The binder covers a surface of the target that runs from a partly hydrophobic helix to a cluster of loops and helices rich in arginine. The target is a regulatory protein of the adaptive response from Oligella, or possibly one domain of it, and the binder is a 73-residue minibinder that meets it with two helices and a C-terminal tail. All structures and effects described here come from computation, not from experiment.

Target sequence: MTQLHPLVIHYSTTQSDIGVILLATLKQQIYSVILDDSEEACLAALTIQTSKDFPRAKLQATSPHPTLSLISNFIAAPSHQRYQSLQRIDLYCQGTDFQQRVWQALSRIPLGQTVSYATLAQQLGCPKAVRAVAQACAANRHAIIIPCHRVLRSDGSISGYRWGVARKQQLLALEATTKEAS

Starting binder sequence: QDDDDTQEAWKLLMELEALMKELKKMQYALVKMKREFGDGQYADELQKILFELDDIKEELIEIQQDLFFDDDD

Predicted complex (target, then binder):
């Protein structure tokens, strides 16, 4: 007699100019997007994250998920159209109501633009919550799709980035040189 | 003055980045060990150490994000 099957988190990886991209799914939602220097480093990070969130889940490698191609194509040649495709992706977001509001606001920052943490807090109606906004950015588990790399300190300097300060610099430089033909 | 504070903040940011890279190396090694020896005598201890390292890494990420948001403190 078949009983309840364990939860399965499927993953796939691809190479990019900013390192290895790992995409993991939970059922039909994107559970996580991880950037690191190797497939093994990405998988290690996924293993730890999954062990905390779903201790009994199995990790299973699959052929590349279509969303992974959307992310790698965006990184290879950013465009407003390609970013709009990422904005429509259904994400598994595990966070407080405040964190989810921050992540939604991040997704509205246009390609090629940046905002400060203070400006983002003001836009959220919480101008005194700058530190909480920064912490919500750090809690983001969906690299690229939720563009926390587009948030800077008020003086324009780069703060931390979950996937590495060097990658944040690379992403900002890549997005800054992108121009759409009018 | 602001140049000195910016240089100090950048130096701290990069030192924290380097520390987190070392933590990730330890995590990677432990995940590999747990995969190879997961049914062994020390499986629960390896998992506990992995979580403790991850908690430290998450705190460092938060510190990196919090740097110099409140100059009055």

Each design edits the parent sequence, meaning the best binder so far, and is compared with it.

With E17N, Q65L and D70M, the binder is predicted to hold the target far more loosely. Asn17 loses the hydrogen bond that Glu17 makes to the backbone of target Val165. Leu65, in the second helix, rests on target Gln135 but cannot replace the hydrogen bonds from Gln65 to target Tyr117 and Gly160. Met70 finds no stable partner. The pose shifts and binder Glu58 loses its salt bridges to target Arg141 and Arg162, so the loss of polar anchors is a plausible cause. The edits are discarded.

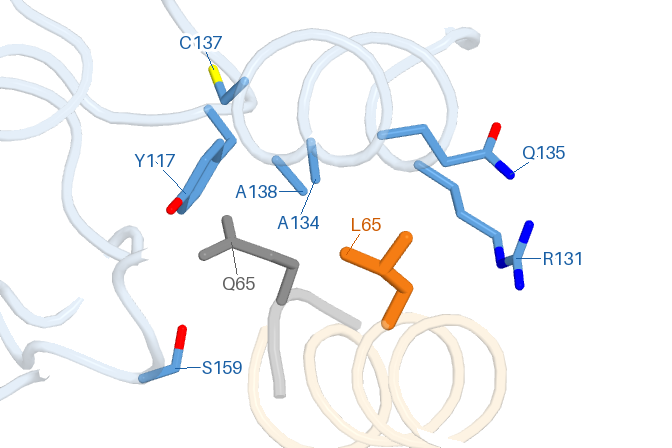
Q65L near target Tyr117, Gln135 and Ala138, with the old side chain in gray, the new one in orange and target residues in blue. Throughout, dashed lines are the polar contacts of just the one model drawn; the text goes by what most predictions agree on, which may be fewer bonds.

F51M brings essentially no change in predicted binding. Phe51, in the binder's second helix, lies against target Ser51 and Lys52. Methionine keeps only the Lys52 contact, while binder Gln47 gains a hydrogen bond to target Ser51. An aromatic ring appears dispensable here, and the parent sequence stays.

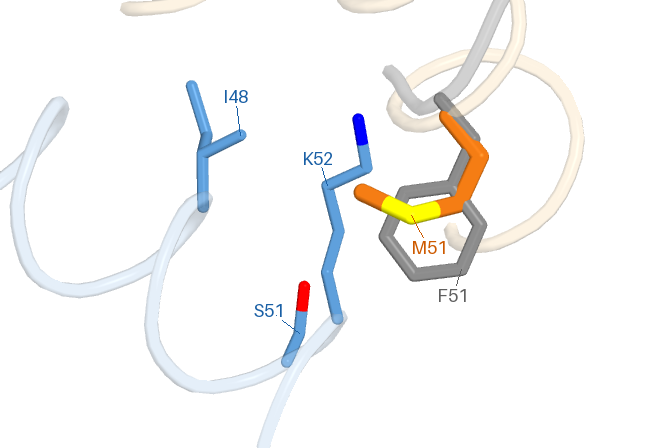
F51M beside target Ile48, Ser51 and Lys52.

In the L13Y, L67Q and F69W variant, the modelled association is far weaker than in the parent sequence. Binder Leu13 normally sits on target Ser159 and Val165, Phe69 covers target Tyr117, Val130 and Ala134, and Leu67 has no lasting contact. Larger rings at 13 or 69 may not fit, but the variant cannot be placed reliably on the target, so its contacts offer no explanation. It is dropped.

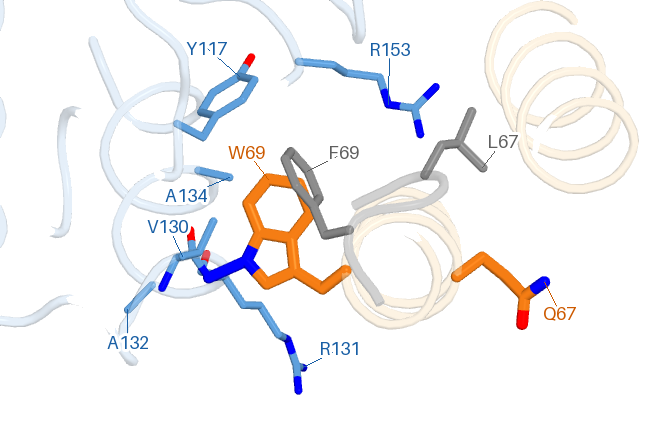
F69W and L67Q near target Tyr117, Val130, Ala134 and Arg153.

Set against the parent sequence, the D55Y, Q64K and D70S variant is predicted to bind more weakly. Tyr55 gives up the salt bridge from Asp55 to target Lys52. Lys64 only grazes target Ser159 and Tyr161, where Gln64 rests on Gly160, and Ser70 makes no lasting contact. Removing acids and adding a lysine probably suits this basic surface poorly, and none of the edits is kept.

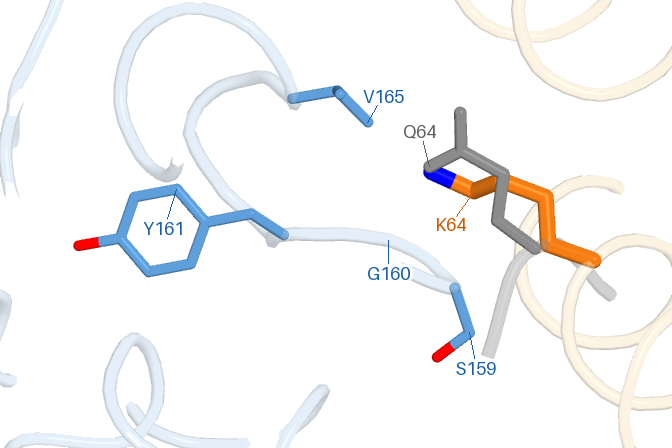
Q64K beside target Ser159, Gly160 and Tyr161.

When T6I, E17Q and L50M are introduced, the predicted complex is much weaker. In the parent sequence, Thr6 is free of the target, Glu17 bonds to the backbone of target Val165, and Leu50 leans on target Ile48. No dependable pose emerges to show what replaces these contacts. The charge at position 17 is again removed, which makes it a suspect. The parent sequence stands.

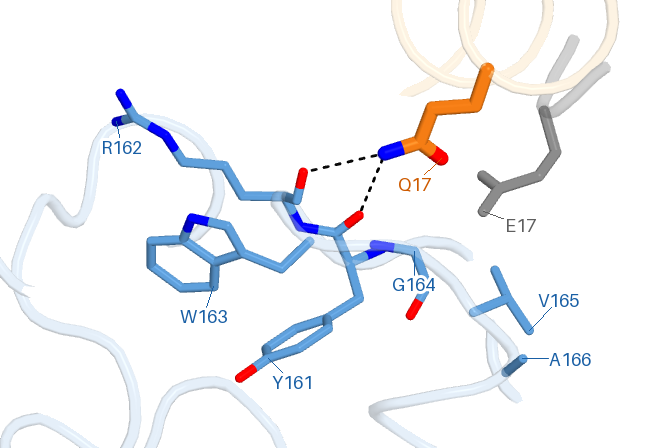
E17Q beside target Gly164, Val165 and Ala166.

Binding after T6L, F69Y and D70S is computed to be about the same. Leu6 brushes target Asp155 and Ser157, and Ser70 stays clear. Tyr69 leaves the patch around target Tyr117 that Phe69 occupies and settles on target Arg153, suggesting that the tail has more than one acceptable resting place. The edits are not carried forward.

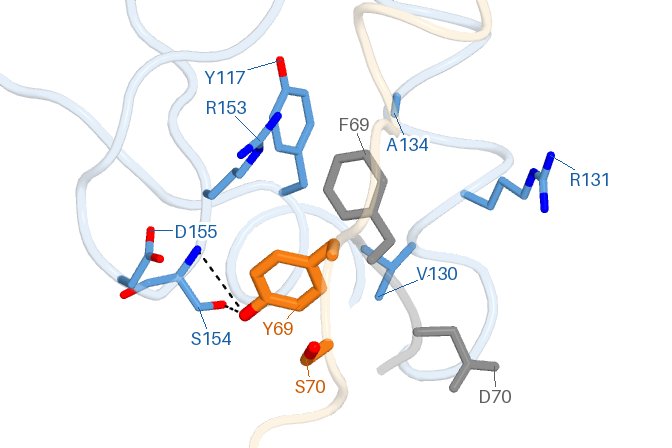
F69Y and D70S near target Tyr117, Val130, Arg131 and Arg153.

With E17D, V31I and D54R, the binder is expected to grip the target more loosely. Asp17 preserves the backbone hydrogen bond to target Val165, and Ile31 covers target Ala44, Thr47 and Ile48 as valine does. Arg54, however, replaces a salt bridge to target Lys52 with a positive charge close to both Lys52 and Arg141. Repulsion is the likeliest explanation, although D54R is not tested alone. The design is set aside.

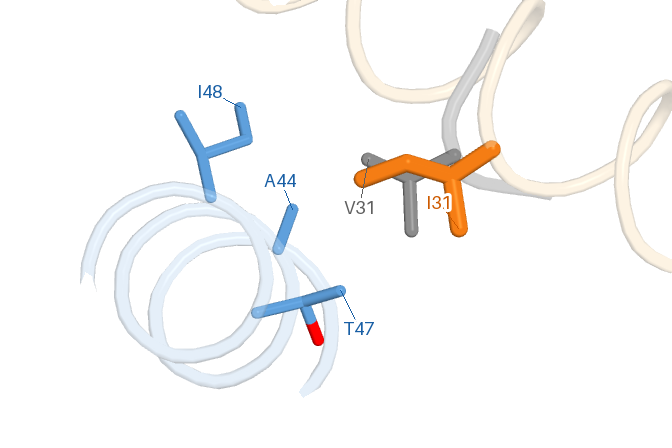
V31I against target Ala44, Thr47 and Ile48.

E58Y, I61W and D66Y give a worse predicted binder. All lie in the second helix. Tyr58 forfeits the salt bridges from Glu58 to target Arg141 and Arg162, and Trp61 only skims Arg162, on which Ile61 sits closely. Tyr66 hydrogen-bonds to target Arg131 but lacks the bond from Asp66 to target Gln135. Aromatic bulk seems a poor substitute for charge pairing here, and the parent sequence is retained.

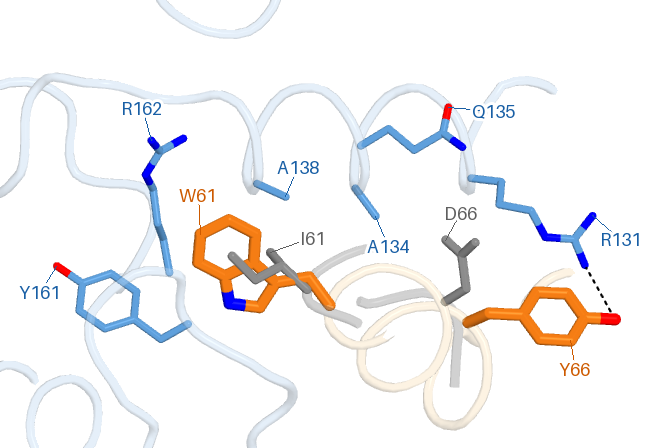
I61W and D66Y near target Arg131, Gln135, Tyr161 and Arg162.

In the D54A, L67Q and F69L variant, the modelled association is about as strong as in the parent sequence. Ala54 loses the salt bridge to target Lys52 and most of its hold on target Ile48. Gln67 grazes target Arg153, while Leu69 still covers target Tyr117 and Val130. New contacts, including a backbone hydrogen bond between binder Gln64 and target Gly160, may compensate. Position 54 seems to tolerate losing its charge better than reversing it. The edits are not adopted.

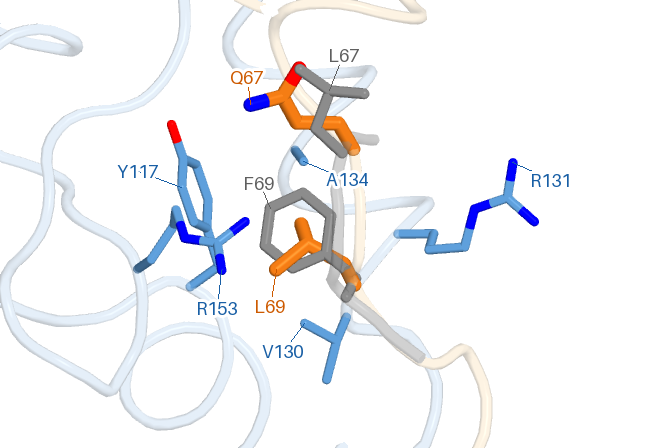
F69L and L67Q near target Tyr117, Val130 and Arg153.

The W10F, L13V and M14W variant and the parent sequence are predicted to bind about equally. In the first helix, Phe10 remains peripheral, like Trp10, and the shorter Val13 keeps target Val165 but loses Ser159. Trp14 spreads over target Val165, Ala166 and Gln169, whereas Met14 hardly reaches Val165. Gains and losses may cancel, and the parent sequence is unchanged.

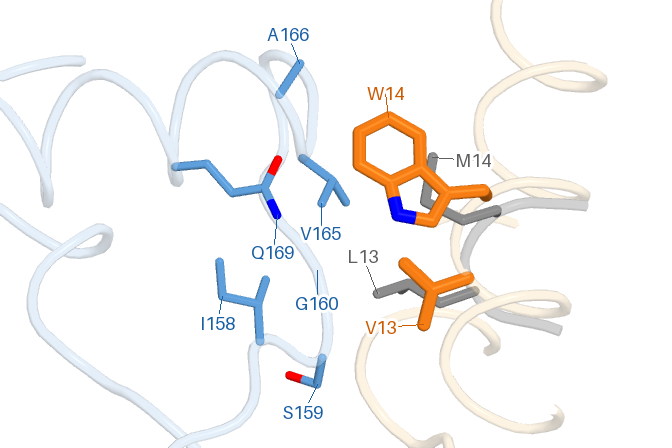
L13V and M14W near target Ser159, Val165, Ala166 and Gln169.

When T6H, E17R and Q47L are introduced, the computed complex is far weaker. His6 and Leu47 make only glancing contact, with target Arg153 and Ser51 respectively. Arg17 bonds to the backbone of target Ser159 instead of Val165, and binder Glu58 again loses its salt bridges. Val165 lies near the start of a target helix, where exposed backbone amides would be expected to favor an acid over an arginine. The edits are discarded.

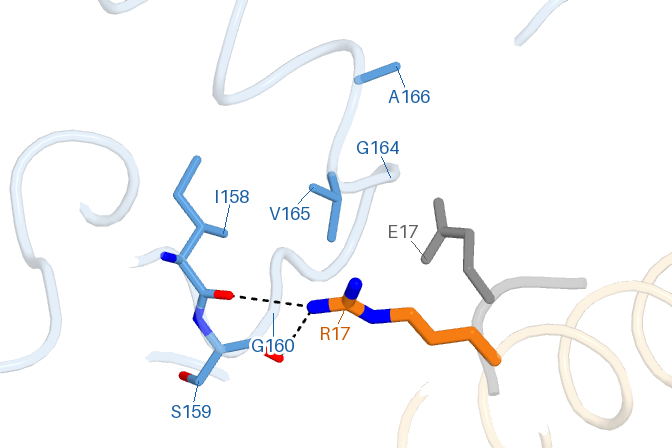
E17R beside target Ser159, Gly164 and Val165.

Binding after Q27I is predicted to improve. Both side chains reach from the first helix to target Ile48, but isoleucine offers it a wholly nonpolar partner, which probably explains the gain. Neighboring binder Tyr28 also moves from target Glu40 to Ala41 and hydrogen-bonds to target Asp36. This design becomes the parent sequence.

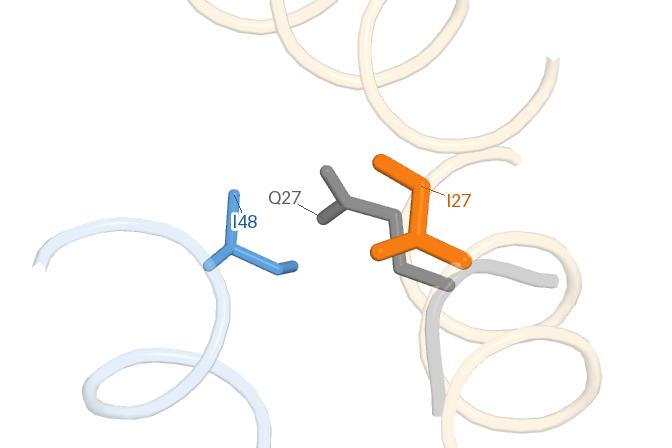
Q27I against target Ile48.

With K24I, the binder is predicted to hold the target more loosely. Lys24, in the first helix, forms a salt bridge with target Asp36, which isoleucine scarcely reaches and cannot pair with. Because the edit is made alone, the result points to the value of that charge pair. Lys24 is retained.

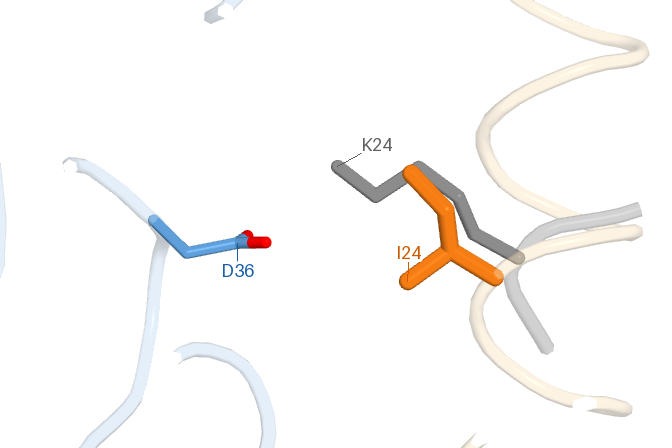
K24I beside target Asp36.

E17Q, D55E and F69Q yield a much worse predicted binder. Gln17 still touches target Val165 but loses the backbone hydrogen bond, and Glu55 no longer forms the salt bridge to target Lys52. Gln69 lies on target Tyr117 and Ala134, whereas Phe69 only brushes target Arg153 in this parent. Binder Tyr28 also loses its bond to target Asp36. The result fits a need for an acid at 17, though the other edits may contribute. The design is dropped.

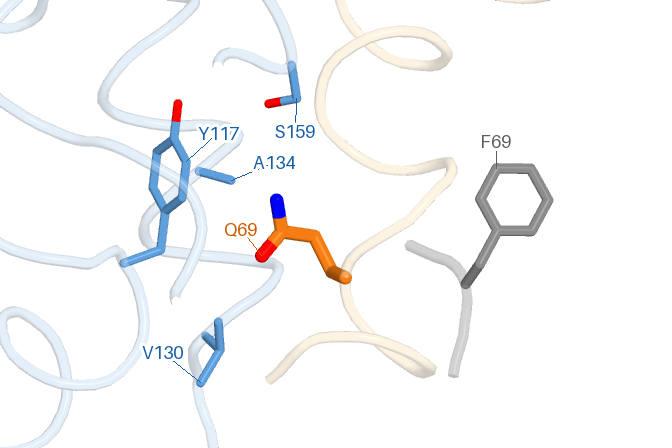
F69Q near target Tyr117, Val130 and Ala134, with the old binder laid onto the new pose.

In the L13I, E17D and D66T variant, the modelled association is stronger than in the parent sequence. Ile13 keeps target Ser159 but releases Val165, while Asp17 retains both the negative charge and the bond to the Val165 backbone. Thr66 trades the salt bridge from Asp66 to target Arg131 for a backbone hydrogen bond, and nestles against Arg131, Ala134 and Gln135. Binder Glu62 and Gln64 gain hydrogen bonds to target Gln135 and the Tyr161 backbone, although Gln65 loses its bond to target Tyr117. The second helix may be better seated, but no single edit can be credited. All three are kept.

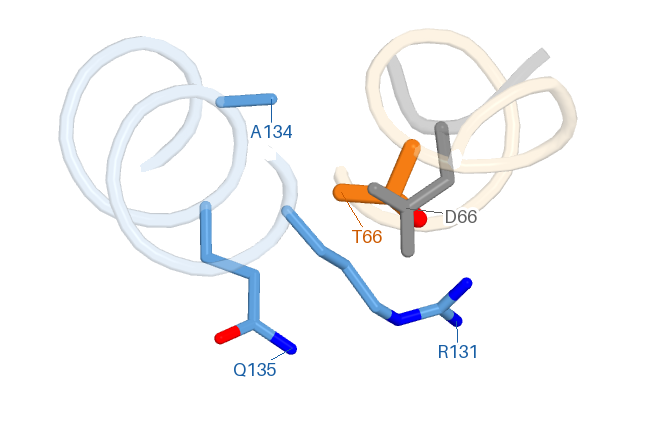
D66T beside target Arg131, Ala134 and Gln135.

This last design is the best overall. It carries L13I, E17D, Q27I and D66T, has a confidently modelled interface, and is predicted to bind better than the starting binder.

Final binder sequence: QDDDDTQEAWKLIMELDALMKELKKMIYALVKMKREFGDGQYADELQKILFELDDIKEELIEIQQTLFFDDDD

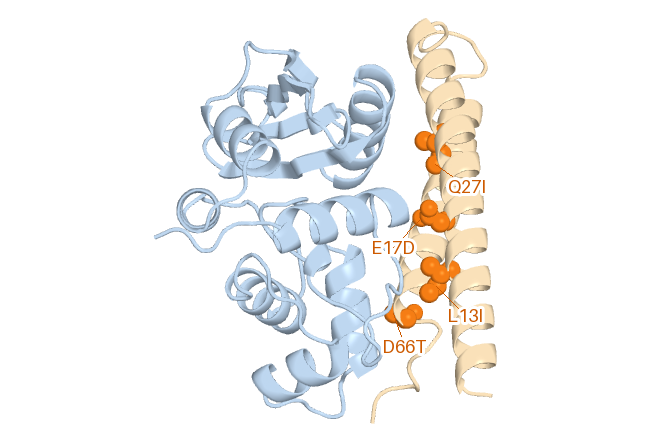
The final complex, with the target in pale blue, the binder in pale orange and side chains that differ from the start as orange spheres.

Against this target, the predictions favor an acid at binder position 17, facing the backbone of target Val165. Every design with asparagine, glutamine or arginine there fares far worse, though always alongside other edits. They also favor Lys24 opposite target Asp36, and isoleucine over glutamine at 27, although its contact with target Ile48 is not evident in the final model. Binder Tyr28, Val31 and Leu50 cover the target helix bearing Ala44 and Ile48.

Along the second helix, the favored pattern is acidic at 54, 55 and 58, opposite target Lys52, Arg141 and Arg162, followed by Ile61, polar residues at 62, 64 and 65, and a compact threonine at 66. Position 13 accommodates branched aliphatic residues, and positions 51 and 69 accept more than one hydrophobic side chain. The predictions argue against added positive charge at 17, 54 or 64, the loss of Lys24, and bulky aromatics in place of the residues that engage the target's lysine and arginines at 55, 58 and 61.